# Nanobody design against a WYL domain-containing protein

Target, a WYL domain-containing protein from an Acidobacteriota bacterium: MVDAMELQSACDASLRFAIENKRLVCFLYNSKWRVAEPHDYGVKHGASRLLVYQVRGESSGIVRGWKLLDTAKIDQLAVLEATFRGTRGRPDQHHIHWDELFARVR

Starting nanobody: QVQLQESGGGLVEAGGSLRLSCLGSGLTLGKRVAGWFRQAPGKEREFVASIFGLDGRTNYADSVKGRFTISRDNAKNTVYLQMSSLKPEDTAVYYCAGLEDGLNFVWGQGTQVTVSS

Predicted complex (target, then binder):
């Protein structure tokens, strides 16, 4: 059994770094490899979650688009050298309420 | 043209071993996230193992931990899956996948592994 603190710690630092540096991330989620832009990372309804815009990879539905992920289910996270432009809307269009926001892309 | 080609599948008795190979053409597997997936008849494709190109960090599905080892040989641009203590439940088509420069996943054609009891 993987130590929950070690997994959360590794994911936390990498997610903050990727968001702060506008880096794409690659990861497994529900056994599907995905490439996405990490936008918001924080706590929502008592769980650590990540808002991404998926740009490549697999999905059970539409590949490109917004996904709200449970960070506990993110596996094999890799921060890519490729970057993205940043937020996909105006700052006043933040439509997800967070109980606590750890990082948000500009 | 970017391609991945698997080899090394076949019929093996339970408890046996096989080594799968994934040869890259048009992409450098040593710099990429690469991995193995498998699909049994009537089931969804599932993750087996991955190797992260820069650090060489490896990860495994719980069902294969301790029995399978992913590795690579950068000089041959090849990723391997060493399978041991094989079980009938490991019977599947095994696919290699990797991330190419355009951020698309490239998939091989697959190699059949059949484990008999």
């Amino acid at each position: 059994m993987v130590d929950a603190m070690e997994l959360q710690s590794a994911c936390d630092a990498s997610l903050r770094f990727a968001i702060e540096n506008k880096r794409l991330v690659c990861f497994l989620y529900n056994s599907k490899w995905r490439v996405a832009e990490p936008h918001d990372y924080g706590v929502k309804h008592g769980a650590s979650r990540l808002l991404v815009y998926q740009v490549r990879g697999e999905s059970s539905g539409i590949v490109r688009g917004w996904k709200l992920l449970d960070t506990a289910k993110i596996d094999q996270l890799a921060v890519l050298e490729a970057t993205f432009r940043g937020t996909r809307g105006r700052p006043d269009q933040h439509h997800i309420h967070w109980d606590e926001l750890f990082a948000r892309v500009r | 043209q970017v391609q991945l080609q698997e080899s090394g599948g076949g019929l093996v008795e339970a408890g046996g071993s096989l080594r799968l190979s994934c040869l890259g053409s048009g992409l450098t597997l040593g710099k990429r996230v690469a991995g193995w997936f498998r699909q049994a008849p009537g089931k969804e494709r599932e993750f087996v193992a991955s190797i992260f190109g820069l650090d060489g960090r490896t990860n495994y599905a719980d069902s294969v931990k301790g029995r399978f080892t992913i590795s690579r040989d950068n000089a041959k641009n090849t990723v391997y899956l060493q399978m041991s203590s094989l079980k009938p439940e490991d019977t599947a088509v095994y696919y290699c996948a990797g991330l190419e420069d355009g951020l698309n996943f490239v998939w091989g054609q697959g190699t059949q592994v059949t484990v008999s009891s």

The site combined hydrophobic strand residues of the target (C26, L28, W33, V35) with loop residues, including E58, Q76 and L80. Target W33 met binder V33, F37, S50 and F105, while binder R45 formed a salt bridge with target E58. Numbering is sequential along each chain and follows no antibody scheme.

All structures and binding changes here were computed, and none was measured. Each trial edited the best binder so far, called the parent sequence, and was compared with it.

Trial 1. V33W enlarged a CDR1 valine that packed against target W33. Under this edit, predicted affinity moved downward. The model could not place the variant reliably, but an indole may be too bulky beside the target's tryptophan.

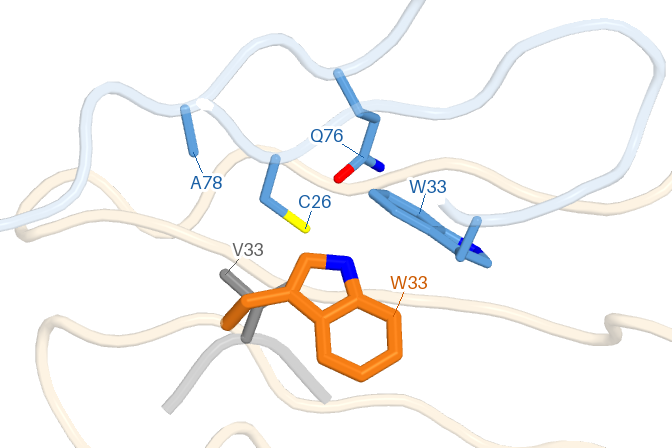
V33W near target C26, W33, Q76 and A78, with the old side chain gray, the new one orange and target residues blue. Here and below, any dashes link polar atoms that lie close in one sampled model; a bond that most other predictions lack is treated as absent in the text.

Trial 2. V33Y and A34N in CDR1 accompanied N104L and F105M in CDR3. Binder V33 had touched target W33, A34 had no stable partner, N104 hydrogen-bonded to target R56, and F105 covered target C26, W33, V35 and G57. The predicted effect on binding was detrimental. No dependable pose emerged. Leucine cannot keep the asparagine's side-chain hydrogen bond, though any of the edits could have been responsible.

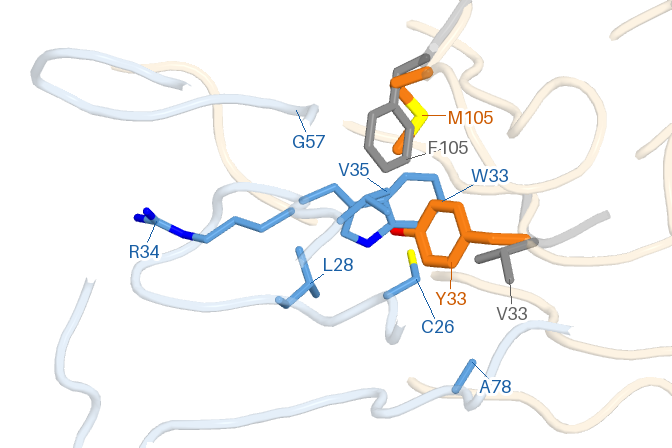
F105M and V33Y laid onto the parent's pose, near target C26, W33, V35 and G57.

Trial 3. F105Y added a hydroxyl to the CDR3 ring lying on target C26, W33, V35 and G57. With this edit, the binder was expected to bind worse. Its placement was uncertain; burying a polar group on this largely nonpolar patch may have been costly.

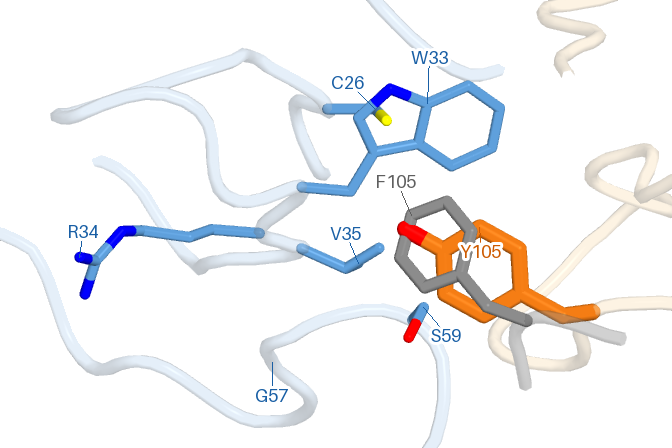
F105Y with target C26, W33, V35 and G57.

Trial 4. G102D put an acid in place of a CDR3 glycine that grazed target R56. The variant underperformed the parent sequence in the prediction. No reliable pose showed whether aspartate could pair with the arginine. The loop may need glycine's flexibility.

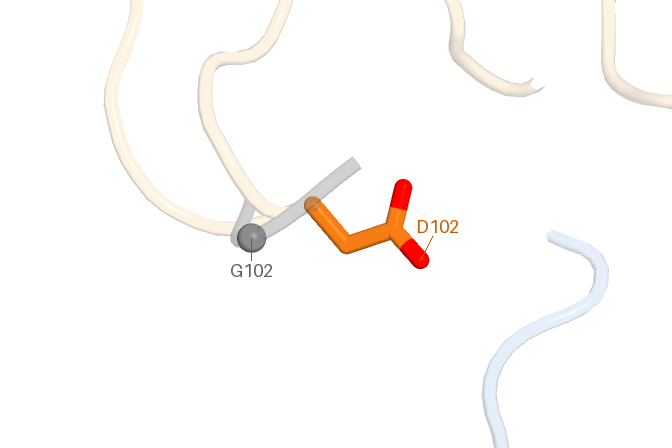
G102D, with no target residue close enough to be drawn.

Trial 5. A34S added a hydroxyl to a CDR1 residue with no consistent target contact. The variant showed improved predicted binding and became the parent sequence. The serine also lacked a steady partner, but the backbone of binder G102 gained a hydrogen bond to target R56. The benefit was probably indirect, perhaps through loop positioning.

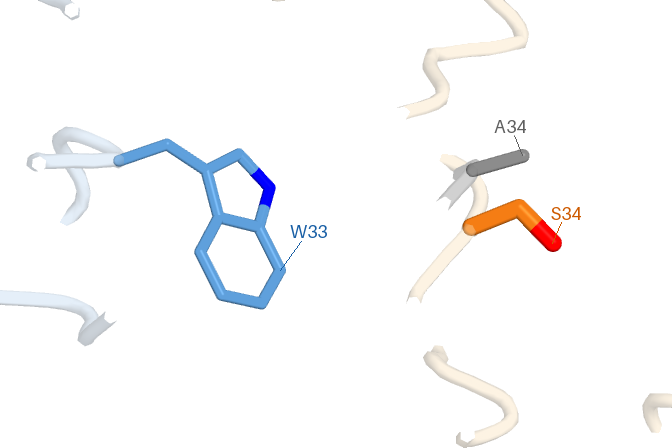
A34S near target W33.

Trial 6. N59F replaced a CDR2 asparagine that packed against target Q76 and hydrogen-bonded to it. Predicted affinity moved sharply upward, and the edit was carried forward. Phenylalanine kept the packing without the hydrogen bond, suggesting that a broad nonpolar face suited this glutamine.

Other contacts shifted too. Binder E44 formed a salt bridge with target K32, binder F47 made a backbone hydrogen bond with target S31, and binder A97 met target W33. Binder L99 left target C26 and L80, and the G102 hydrogen bond disappeared. The gain may therefore have reflected a wider reseating of the binder.

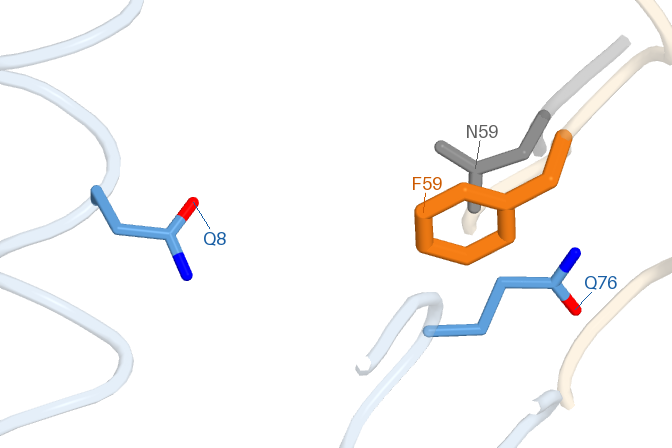
N59F with target Q8 and Q76.

Trial 7. F105L shrank the CDR3 side chain that now rested on target W33, R34, V35 and G57. The modelled effect on binding was strongly detrimental. The variant had no trustworthy pose. With the rest of this sequence unchanged, leucine may have covered too little of the patch.

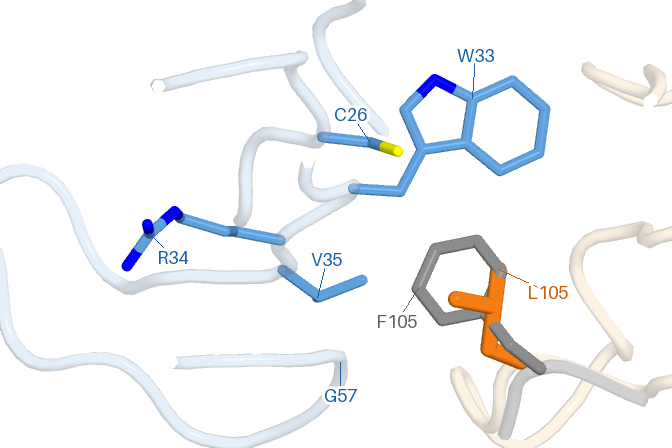
F105L with target C26, W33, R34, V35 and G57.

Trial 8. V33I, S34W, F59Q and G98A spanned all three CDRs. Binder V33 had packed on target W33, S34 and G98 had only brushed it, and F59 had lain against target Q76. With these edits, the binder was predicted to bind much worse.

Binder I33 additionally reached target C26, and Q59 hydrogen-bonded to target Q76 and its backbone, while W34 and A98 remained marginal. Binder F47 lost its bond to target S31, and L103 moved from target L80 to L24. Extra hydrogen bonds apparently did not offset the disruption, whose source was not isolated.

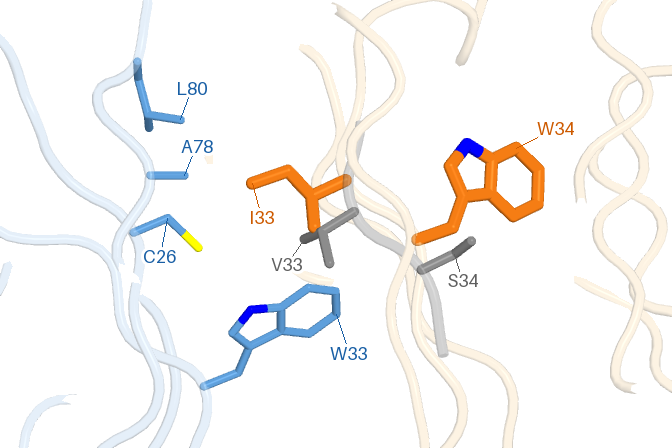
V33I and S34W near target C26, W33, A78 and L80.

Trial 9. L103Y introduced an aromatic ring where a CDR3 leucine packed against target L80. The variant fell far below the parent sequence in predicted binding. The tyrosine settled on target L24 instead, and binder L99 regained target C26 and L80. Leucine may have fitted the loop better, but these contacts do not explain so large a loss.

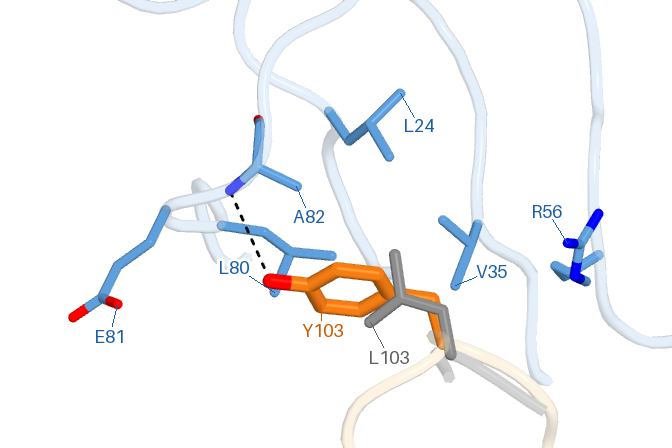
L103Y with target L24, V35, R56, L80 and A82.

Trial 10. F59Y, G98A, L103R and F105L were combined. Binder F59 had contacted target Q76, G98 had skimmed target W33, L103 had met target L80, and F105 had covered target W33, R34, V35 and G57. The variant showed greatly reduced predicted binding. Its pose was unresolved. F105L had already been costly alone, and arginine in a hydrophobic contact may have added to the loss.

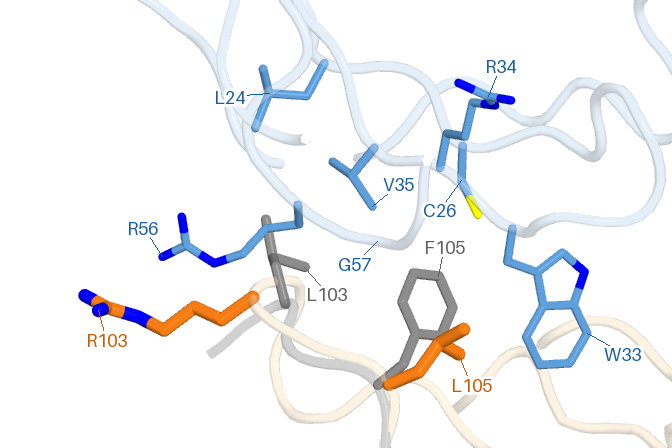
F105L and L103R laid onto the parent's pose, near target L24, W33, V35 and R56.

Trial 11. S50G removed the CDR2 side chain that hydrogen-bonded to target Q76. Computed affinity moved steeply downward. The complex could not be modelled with confidence. Losing the hydroxyl was a likely cause, although glycine could also have loosened the backbone.

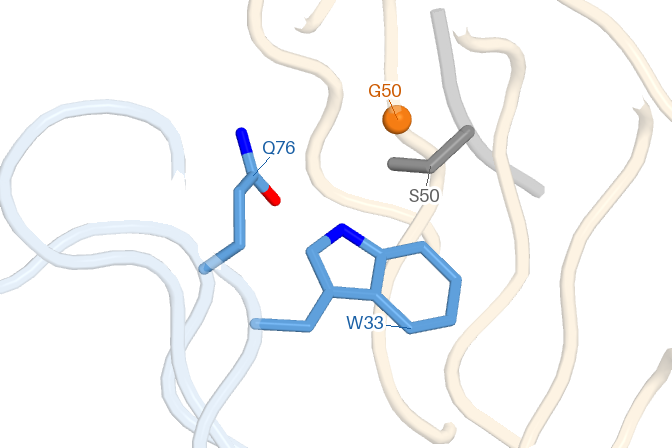
S50G with target W33 and Q76.

Trial 12. R32Y in CDR1 and F52M in CDR2 joined E100D and F105L in CDR3. Binder R32 and E100 had no steady contacts, F52 packed on target Q76 and A78, and F105 on target W33, R34, V35 and G57. The predicted effect on binding was favorable, and all four edits entered the parent sequence.

Binder Y32 now packed on target L80, M52 barely reached its former partners, and D100 stayed unengaged. Binder L105 contacted target W33, G57 and E58, and W107 also reached E58, while the E44 salt bridge was lost. The tyrosine's new packing may have helped, but no edit could be credited individually. Since F105L alone had been harmful, its effect evidently depended on the accompanying edits.

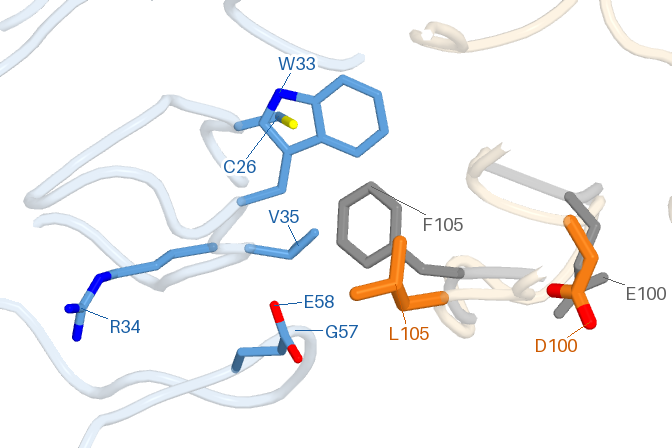
F105L and E100D, with target C26, W33, V35, G57 and E58.

Trial 13. Y32F and V33K in CDR1 were paired with G102K and N104G in CDR3. Binder Y32 had packed on target L80 and V33 on target W33, while G102 grazed target R56 and N104 hydrogen-bonded to it. So edited, the binder was expected to bind far worse. No convincing pose was found. Charge beside the tryptophan, repulsion from the arginine and the missing asparagine were all plausible causes.

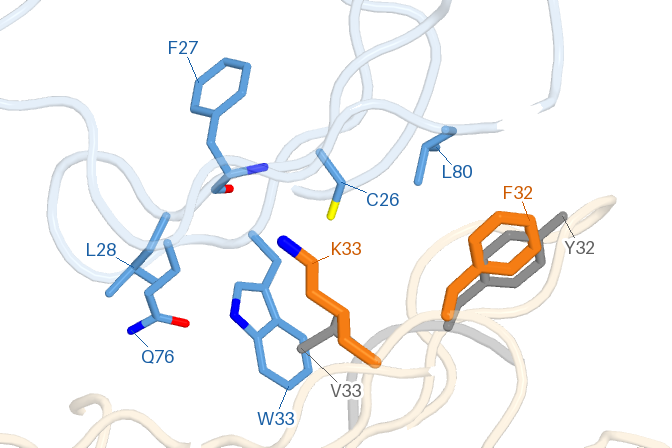
V33K and Y32F laid onto the parent's pose, near target C26, L28, W33 and L80.

Trial 14. S34T, G35F and G98P enlarged small binder residues at the fringe of target W33, and L103V shortened the side chain touching target L80. The variant substantially underperformed the parent sequence in the model. It could not be positioned reliably. Replacing glycines with a bulky ring and a rigid proline may have distorted the binder, though the edits were not separated.

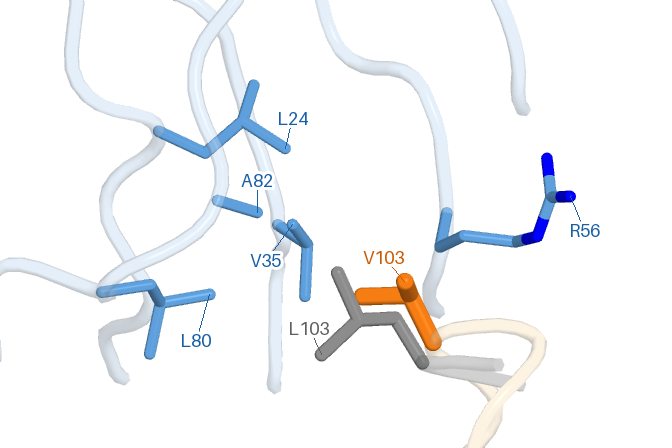
L103V near target L24, V35, R56, L80 and A82.

Trial 15. L103K placed a positive charge at the CDR3 position contacting target L80. The variant showed much weaker predicted binding. Its pose remained uncertain. Together with the tyrosine, arginine and valine variants, this suggested that both leucine's shape and its nonpolar character mattered.

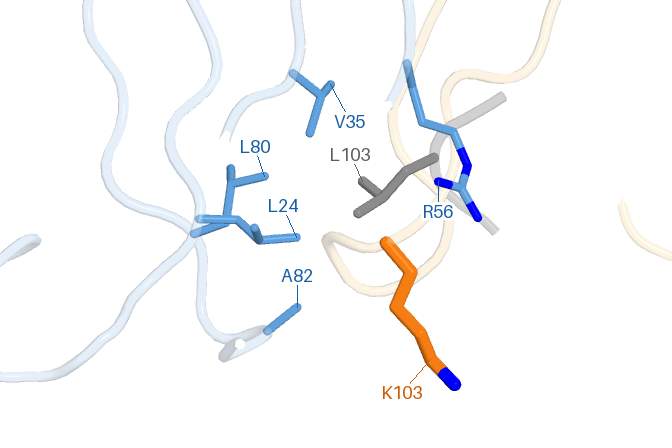
L103K near target L24, V35, R56, L80 and A82.

Trial 16. R57K exchanged basic residues at a CDR2 position that by now only brushed target L77. Predicted affinity hardly moved, and the parent sequence was retained. Lysine made no steady contact, consistent with a peripheral position.

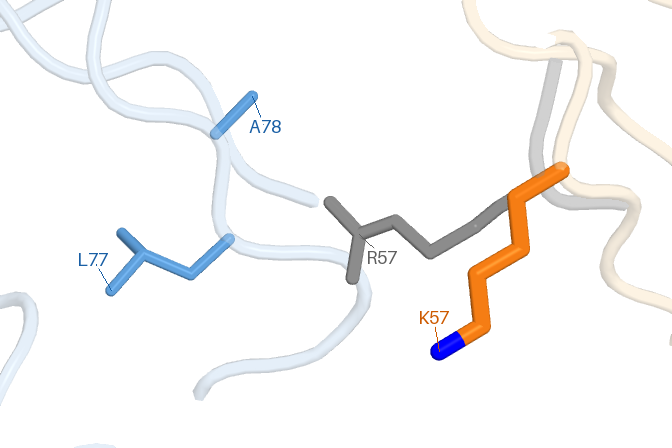
R57K near target L77 and A78.

The best design came from trial 12 and carried R32Y, A34S, F52M, N59F, E100D and F105L. It was predicted to bind far better than the starting nanobody, with a confidently modelled interface.

Final sequence: QVQLQESGGGLVEAGGSLRLSCLGSGLTLGKYVSGWFRQAPGKEREFVASIMGLDGRTFYADSVKGRFTISRDNAKNTVYLQMSSLKPEDTAVYYCAGLDDGLNLVWGQGTQVTVSS

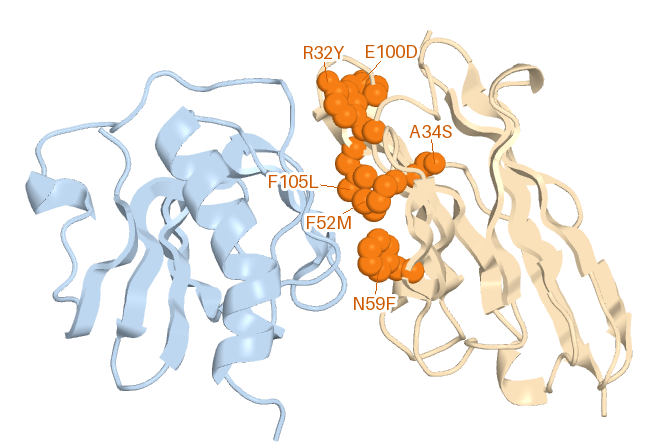
The final complex, with the target pale blue, the binder pale orange and side chains that differ from the start as orange spheres.

The predictions favored a nonpolar surface around target W33, built from binder V33, F37, A97 and L105, with F37 and F47 covering target L28 and L99 meeting target V35. Leucine at binder 105 was favored only alongside R32Y, F52M and E100D; before those edits, phenylalanine was preferred. Target L80 was best served by binder L103, joined by Y32. At target Q76, the predictions favored a hydrogen bond from binder S50 and aromatic packing from F59. The best design also kept polar contacts from binder N104 to target R56 and from R45 to target E58, along with S34, whose benefit appeared indirect.

The predictions argued against a large aromatic at binder 33, a hydroxyl on the ring at 105, charge or tyrosine at 103, aspartate at 102 and loss of the serine at 50. Every variant that replaced binder G35 or G98 also fared worse, although those edits were only tried in combinations.